# Mutations in a nanobody modelled against Thermoplasma acidophilum nucleoside diphosphate kinase

A phenylalanine on a helix, with a lysine and an aspartate nearby in sequence, marked the site on the target, nucleoside diphosphate kinase from Thermoplasma acidophilum.

Target sequence: MTERTLVLLKPDAVKRRLIGRIISRLEDKGLKVVALKFMQMTKDQAENHYSVHRSKPFFKDLVTYITSGPIVAMVLEGPKAIEVVRILAGSTDGSKAQPGTIRGDFSMGIEKNIIHASDSPEAYSHEMPIFFNESEIVEWSYGDEIIY

Starting nanobody sequence: QVQLVESGGGLVQPGGSLRLSCAASGFDIRLFVMTWVRQAPGKGPEWIADISTDGKINRDDSTKGRFTISRDNAKNTLYLQMTSLKPEDTALYYCTADRVDDFLSPPEREYRGPGTQVTVSS

Computed backbone of the complex, before any changes:
Amino acid sequence: MTERTLVLLKPDAVKRRLIGRIISRLEDKGLKVVALKFMQMTKDQAENHYSVHRSKPFFKDLVTYITSGPIVAMVLEGPKAIEVVRILAGSTDGSKAQPGTIRGDFSMGIEKNIIHASDSPEAYSHEMPIFFNESEIVEWSYGDEIIY
Amino acid sequence: QVQLVESGGGLVQPGGSLRLSCAASGFDIRLFVMTWVRQAPGKGPEWIADISTDGKINRDDSTKGRFTISRDNAKNTLYLQMTSLKPEDTALYYCTADRVDDFLSPPEREYRGPGTQVTVSS
């Protein structure tokens, strides 16, 4: 059974020129890209998304971070994609993430940890509509036989 | 299971001091913005202070200088040191944890403890 997950390359990944390296790792694993968007969130978009947190002291820091530069949003598809992508991403604290994971190879901390990945089907369902509508999800097949 | 349990509250005289603890289990407080909030009877929640994942501290101006937030990562515990306590500090004090490294799904990710009562009176 195939599954979908949302991946976001955060502004620090984009600024560090890691887009290609990260996407390559995801594709090398056998995950299929079914949506991909390079975008800049506006402050209005970010504030609307986080409006339930408007009274929280960290609200400004969240909005500042997500709007600090362009991001790459993706939907990936594959068997157990949510779990697989999180294994590939590695631990949230990059200084403690295993070598060979995206964060273990490219991140030194928690705050600037380069990649976001949905952690459950429920999270995916909440997160995907922020970046994509259904018409932006592309159904397609590889040119070769299935690799699993 | 995720759990936050506050302790250290009680009855104290004006001018006194208390140290509140918020012990976390089921998650790593380093990955969260940890916050102290208080709620007096008949009033809405009042933010006091938070400590971000990178260690940055934000404080409410009215308690700045009297209240100090800190954490001990090895014990997975958040603290609030309160000094020069006043009767208006009487409230239920509780901690919250917000996962901000995954800010795309934040509303459902807040954890909250039941609180510890602080009563300041003669």

All structures were computed, and each mutation's effect was judged from a model's rating of the interface, not measured. Numbering runs sequentially along each chain, not by an antibody scheme. Mutated residues always belong to the binder.

Round 1. Asp54Ser/Ser105Pro replaced a CDR2 aspartate near the like-charged target Glu111 and a CDR3 serine that grazed target Ala123 and Glu127. The variant was predicted to perform on par with the parent sequence (the best design so far), which was kept. Ser54 hydrogen-bonded to target Glu111 and Pro105 met target His49, Tyr50 and Val52, gains perhaps offset by losses elsewhere in CDR3.

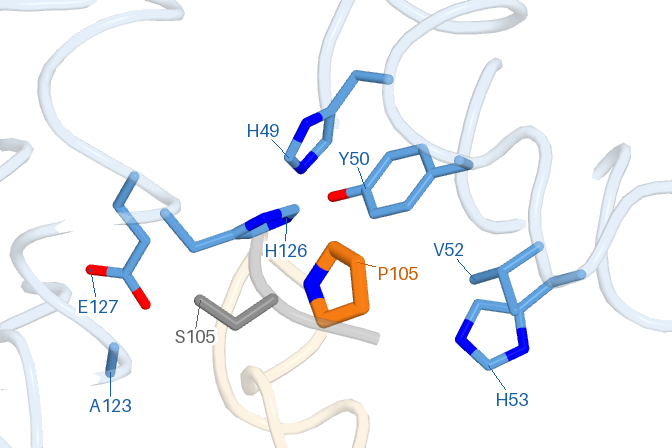
Ser105Pro is shown with the old side chain gray, the new one orange and target residues, including His49, Tyr50 and Val52, blue. These views use one predicted model apiece and draw its polar contacts as dashes; the text follows the consensus of the predictions, so the two can differ.

Round 2. Leu31Ser/Arg99Leu/Val100Leu changed a CDR1 leucine against target Ile110, a CDR3 arginine hydrogen-bonded to target Thr92, and a valine against target Phe58 and Leu62. The mutant was predicted to engage the target less tightly than the parent sequence and was dropped. It could not be placed reliably, leaving the cause unresolved.

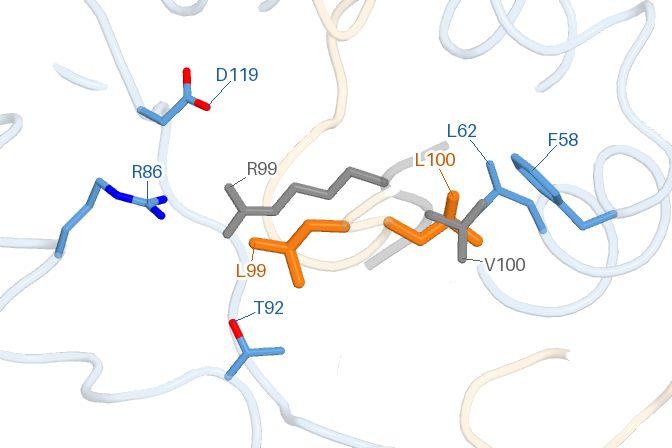
Val100Leu and Arg99Leu are shown with target Phe58, Leu62, Arg86 and Thr92.

Round 3. Arg30Asp/Leu31Asn/Glu108His altered CDR1's salt bridge to target Asp93, its contact with target Ile110, and a CDR3 glutamate with no steady partner. Predicted binding went down, and the parent sequence stayed. No dependable pose emerged, but an aspartate facing target Asp93 might have been repelled.

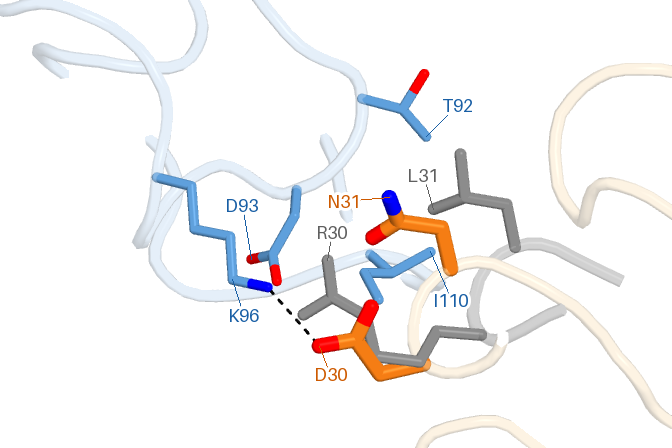
Arg30Asp and Leu31Asn are shown with target Asp93, Lys96 and Ile110.

Round 4. Val33Ile/Glu110Tyr replaced a CDR1 valine against target Phe58 and a CDR3 glutamate salt-bridged to target Lys56. With both in place, modelled binding was about the same, and neither was kept. Ile33 preserved the packing, while Tyr110 found no lasting partner, suggesting that this salt bridge was dispensable.

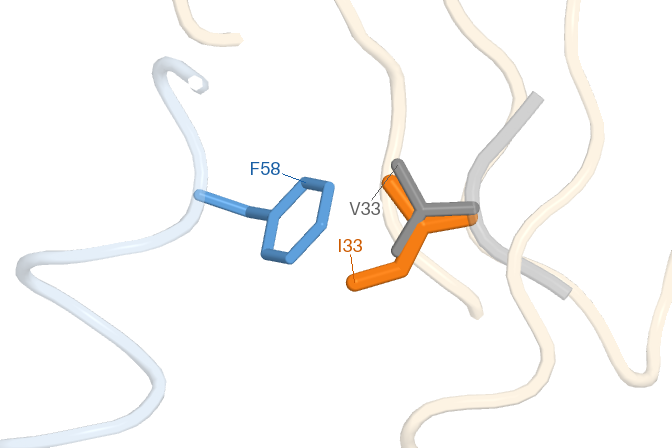
Val33Ile is shown with target Phe58.

Round 5. Asp50Ser/Ser105Glu changed a CDR2 aspartate resting on target Pro57 and the serine near target Ala123 and Glu127. Bearing these mutations, the binder was predicted to bind with essentially unchanged strength, so the parent sequence remained. Ser50 still met target Pro57 and Glu105 made no steady contact, so neither original side chain seemed critical.

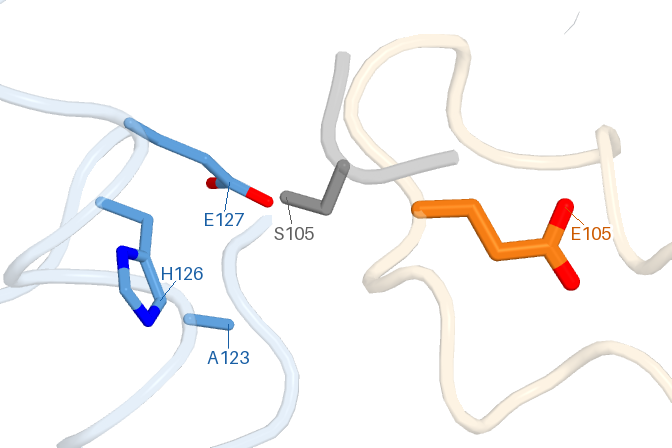
Ser105Glu is shown with target Ala123, His126 and Glu127.

Round 6. Leu104Ser/Ser105Pro/Pro107Gly altered a CDR3 leucine among target Leu8, His116, Glu127 and Phe131, the lightly engaged serine, and a proline against target Val52. Computed binding strength seemed level with that of the parent sequence, which was retained. Ser104 hydrogen-bonded to target Glu127 and Pro105 lay against target His49 and Val52, possibly compensating for the leucine.

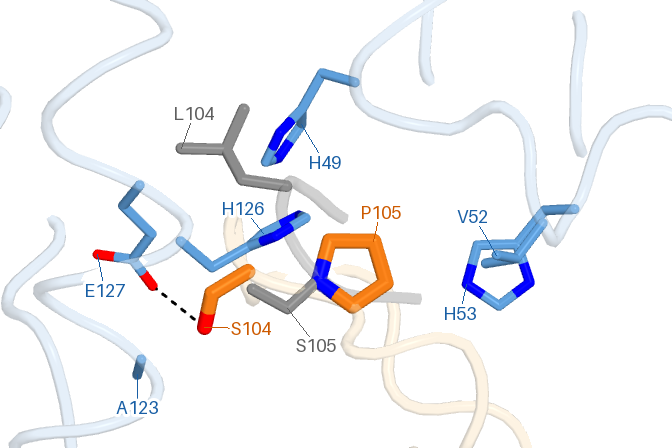
Leu104Ser and Ser105Pro are shown with target His49, Val52 and Glu127, the old binder overlaid on the new pose.

Round 7. Ser52Arg/Leu104Val/Arg109Tyr changed an unengaged CDR2 serine, the same leucine, and a CDR3 arginine salt-bridged to target Asp119. This variant was predicted to perform better against the target and became the parent sequence. Arg52 lay against target Phe58 and paired with Asp61, Val104 met target His49, and Tyr109 covered target Val52 and His53. The new charge pair and aromatic packing may both have helped.

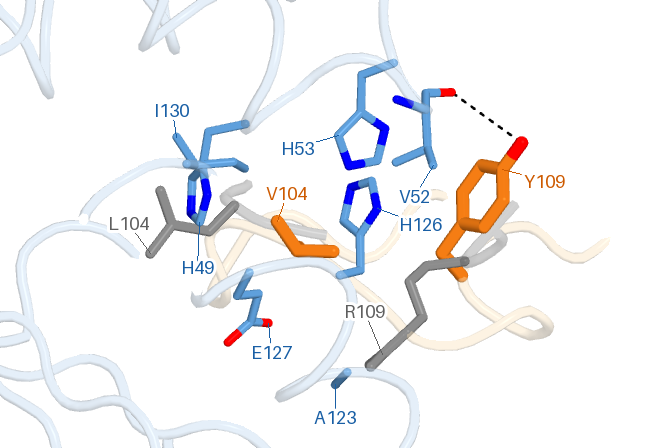
Leu104Val and Arg109Tyr are shown with target His49, Val52 and His53.

Round 8. Arg52Trp/Arg99Lys/Asp101Tyr/Val104Arg replaced arginines paired with target Asp61 and Asp119, a CDR3 aspartate hydrogen-bonded to target Lys10 and Thr92, and the valine against target His49. The mutant was predicted to engage far less tightly and was discarded. Without a trustworthy pose, the loss could not be traced to any one mutation.

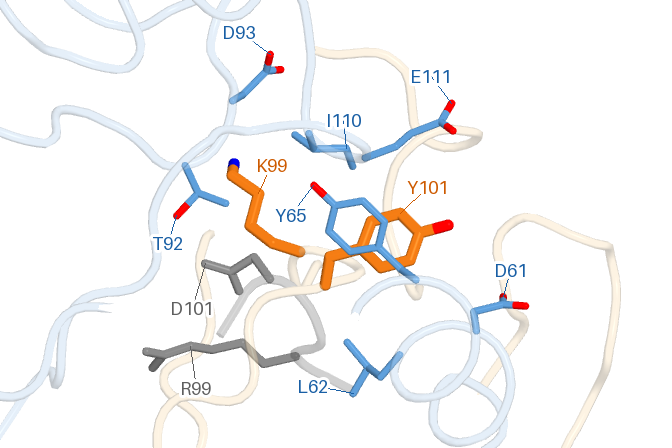
Asp101Tyr and Arg99Lys are shown with target Leu62, Thr92, Ile110 and Glu111.

Round 9. Thr53Pro/Asn58His/Phe103Gly/Pro107Gly changed a CDR2 threonine against target Ile110 and Glu111, a CDR3 phenylalanine among target residues including Leu8, Tyr50 and Ile66, and the unengaged Asn58 and Pro107. Predicted binding went up, and all four were carried forward. Pro53 kept the packing, His58 hydrogen-bonded to target Asp61, and Gly103 retained a backbone bond to target His116. The glycines may have let CDR3 resettle, as binder Pro106 now reached target Glu122.

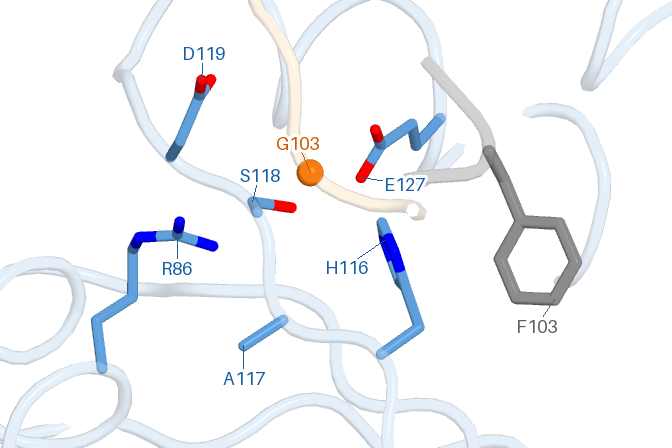
Phe103Gly is shown with target Arg86, His116 and Asp119, the old binder overlaid on the new pose.

Round 10. Asp50Ile/Pro53Tyr/Asp102Thr/Val104Asn affected the proline against target Ile110 and Glu111, Asp102's salt bridge from CDR3 to target Lys10, and marginal contacts by Asp50 and Val104. With these in place, modelled binding was far weaker, and the parent sequence stood. The pose was uncertain, although lost charge pairing or crowding by tyrosine were plausible causes.

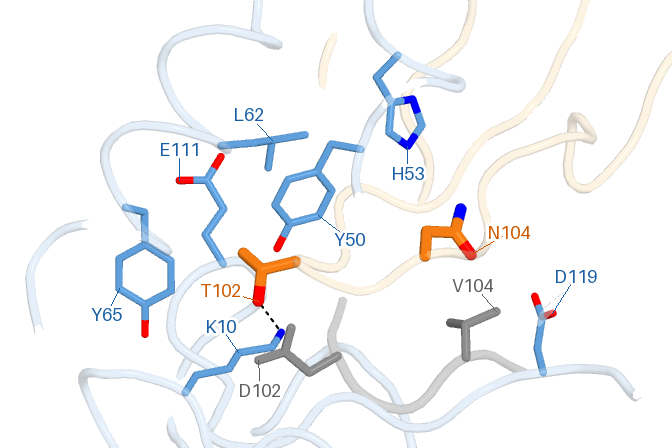
Asp102Thr and Val104Asn are shown with target Lys10, Tyr50 and Asp119, the old binder overlaid on the new pose.

Round 11. Asp28Glu/Ser105Pro replaced an unengaged CDR1 aspartate and a serine by then hydrogen-bonded to target Asp119 and Ser120. Bearing both, the binder was predicted to bind slightly more strongly and became the parent sequence. Glu28 had no steady partner and Pro105 only brushed target Ala123, so the contacts did not explain the gain.

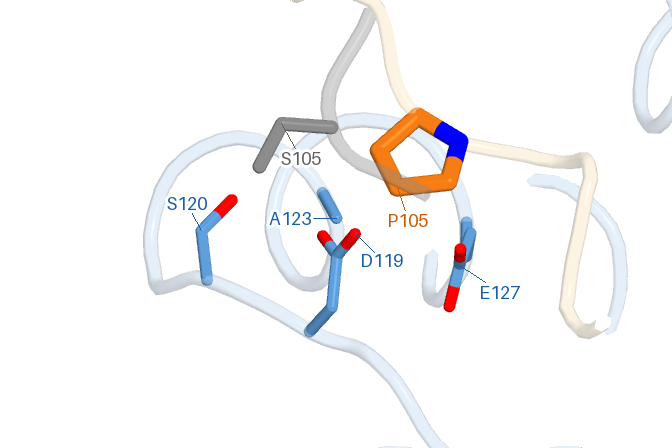
Ser105Pro is shown with target Asp119, Ser120 and Ala123.

Round 12. Asp54Tyr/Lys56Arg changed the aspartate near target Glu111 and a CDR2 lysine that grazed target Asp61. Computed binding strength seemed lower, and the pair was dropped. Tyr54 hydrogen-bonded to the backbone of target Met108 and Ile110, and Arg56 paired with target Asp61. However, the pose shifted, separating binder Leu31 from target Ile110 and binder Val100 from target Phe58, which probably outweighed those gains.

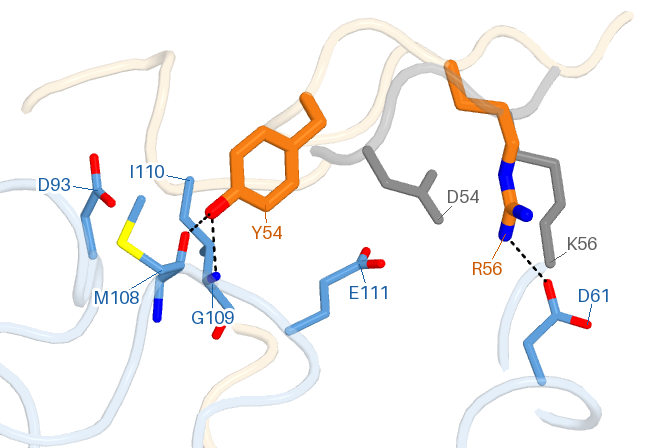
Asp54Tyr and Lys56Arg are shown with target Asp61, Met108, Ile110 and Glu111.

Round 13. Arg30Tyr/Gly103Phe/Glu108Arg replaced the arginine paired with target Asp93, a glycine just reaching target His49, and the unengaged glutamate. The variant was predicted to perform worse than the parent sequence, which was kept. Phe103 refilled its hydrophobic pocket, Arg108 paired with target Asp119, and Tyr30 hydrogen-bonded to target Asp93. Losing the CDR1 salt bridge or the glycine's flexibility may have cost more than these contacts returned.

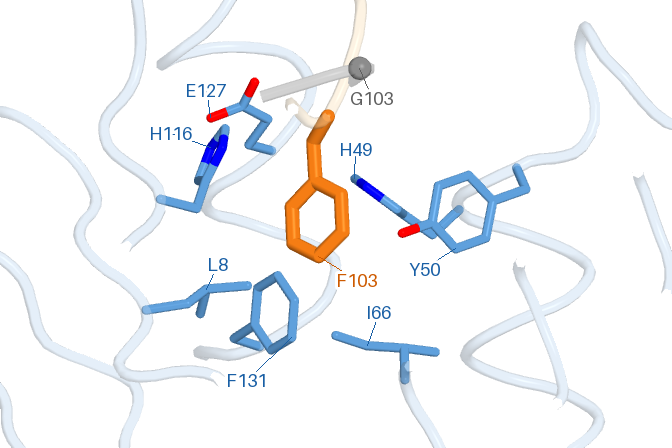
Gly103Phe is shown with target Leu8, Tyr50, Ile66, His116 and Phe131.

Round 14. Asp54His/Asp98Glu altered the aspartate near target Glu111 and a CDR3 aspartate that paired with target Lys56 and lay against Phe58. The mutant was predicted to engage far less tightly and was set aside. No reliable pose resulted; the longer glutamate may have fitted poorly, but His54 could also have been responsible.

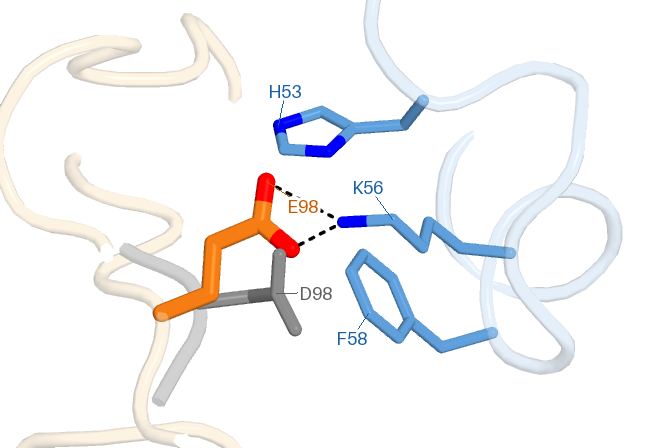
Asp98Glu is shown with target His53, Lys56 and Phe58.

Round 15. Asp98Asn/Arg99Asn/Asp102Phe/Glu110Gln neutralized CDR3 residues salt-bridged to the target: Asp98 and Glu110 to its Lys56, Arg99 to its Asp119, and Asp102 to its Arg86 and Arg103. Predicted binding fell sharply, and the parent sequence remained. The complex could not be modelled with confidence, but the combined loss of complementary charges was a likely cause.

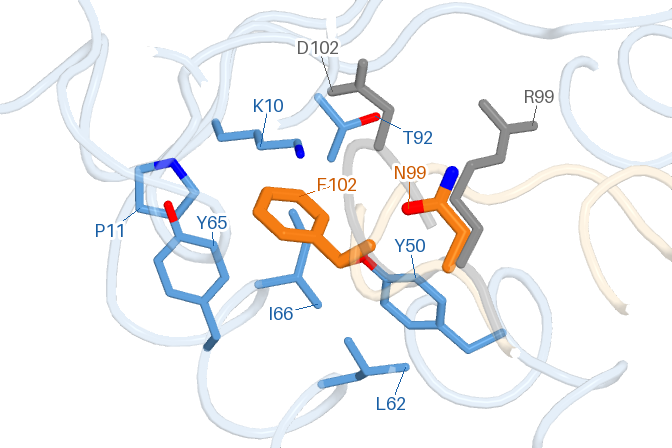
Asp102Phe and Arg99Asn are shown with target Lys10, Tyr50 and Thr92, the old binder overlaid on the new pose.

Round 16. Lys56Asn/Val100His changed the lysine skimming target Asp61 and the valine against target Phe58 and Leu62. With both in place, modelled binding was weaker, and neither was kept. Asn56 lacked a steady partner, and in a shifted pose His100 met target Leu62, Ile110 and Glu111. The larger, polar ring may have suited the patch at target Phe58 poorly.

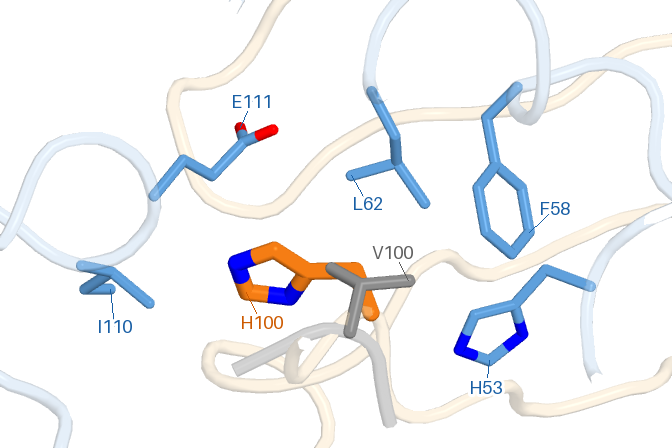
Val100His is shown with target Phe58, Leu62, Ile110 and Glu111.

Round 17. Arg30Thr/Tyr109His replaced the arginine paired with target Asp93 and a tyrosine then hydrogen-bonded to target Asp119. Bearing these mutations, the binder was expected to bind less strongly and was dropped. His109 contacted target Val52 and His53, whereas Thr30 scarcely reached target Ile110. The lost salt bridge was again a plausible cause, though not an isolated one.

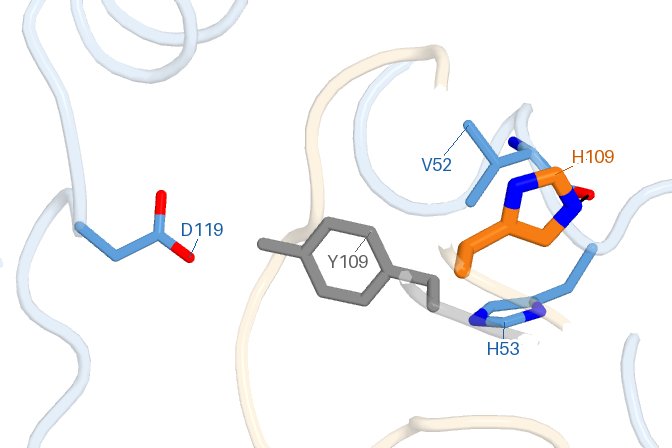
Tyr109His is shown with target Val52, His53 and Asp119.

Round 18. Arg52Asn/Asp101Tyr changed the arginine paired with target Asp61 and the aspartate hydrogen-bonded to target Thr92. Computed binding strength seemed higher, and the variant became the parent sequence. Asn52 hydrogen-bonded to target Glu111, while Tyr101 lay across target Ile110 and Glu111 and made a backbone bond to Asn113. Fuller coverage of this loop probably helped, and the loss in round 8, which also included Asp101Tyr, likely reflected its different sequence context.

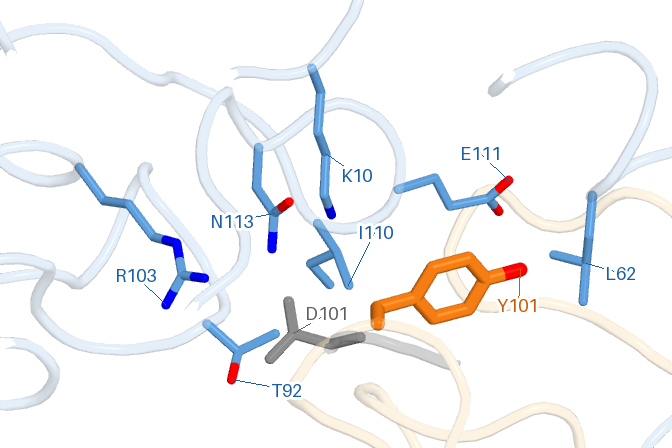
Asp101Tyr is shown with target Thr92, Ile110, Glu111 and Asn113.

Round 19. Pro53Thr/Tyr101Asp/Tyr109Arg restored starting residues at two positions against target Ile110 and Glu111 and one against target Val52 and His53. The variant was predicted to perform far worse, and the parent sequence was kept. Thr53 hydrogen-bonded to target Glu111, Asp101 returned to target Lys10 and Thr92, and Arg109 paired with target Asp119 near the like-charged Arg86. These polar contacts apparently could not replace the packing of the rings.

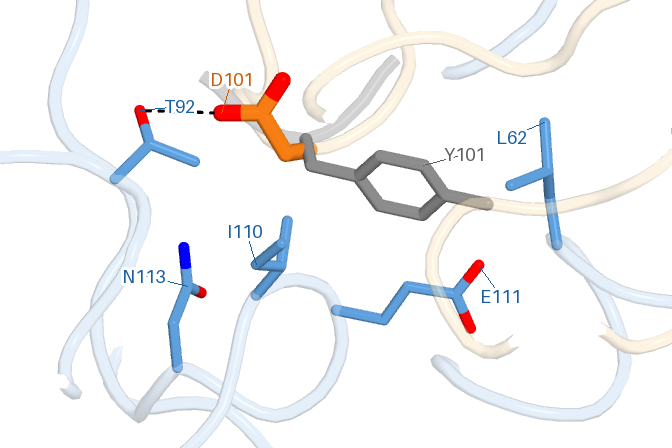
Tyr101Asp is shown with target Thr92, Ile110, Glu111 and Asn113.

The best design came from round 18 and carried Asp28Glu/Ser52Asn/Thr53Pro/Asn58His/Asp101Tyr/Phe103Gly/Leu104Val/Ser105Pro/Pro107Gly/Arg109Tyr. Its predicted binding was far better than that of the starting nanobody, and its interface was modelled with moderate confidence.

Final sequence: QVQLVESGGGLVQPGGSLRLSCAASGFEIRLFVMTWVRQAPGKGPEWIADINPDGKIHRDDSTKGRFTISRDNAKNTLYLQMTSLKPEDTALYYCTADRVYDGVPPGEYEYRGPGTQVTVSS

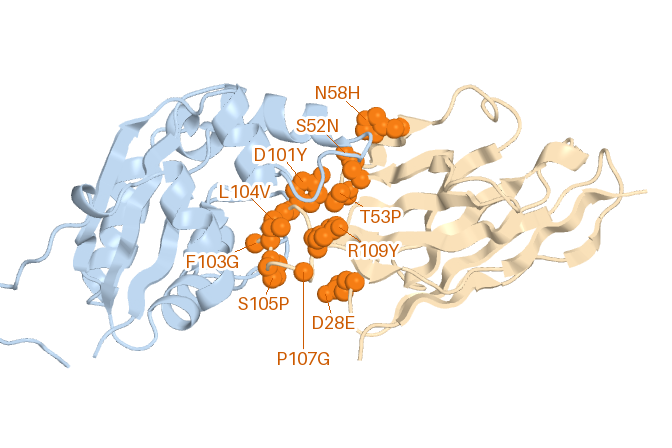
The final complex is shown with the target pale blue, the binder pale orange and side chains that differ from the start as orange spheres.

Because mutations always came in groups, preferences at single positions remained inferences. The predictions favored covering three target surfaces: Pro57, Phe58 and Leu62 with binder Val33, Trp47, His58 and a compact, nonpolar Val100; Ile110 and Glu111 with binder Leu31, Pro53, a hydrogen-bonding Asn52 and an aromatic Tyr101; and Val52 and His53 with binder Tyr109. They also favored complementary charges, with binder Arg30 at target Asp93, binder Asp98 at target Lys56, and binder Asp102 at target Arg86 and Arg103. Small residues sufficed at binder positions 103, 104 and 107. The predictions disfavored variants that put polar residues at binder positions 31 or 100, placed a ring at 54, or removed those charge pairs, even when new contacts formed elsewhere.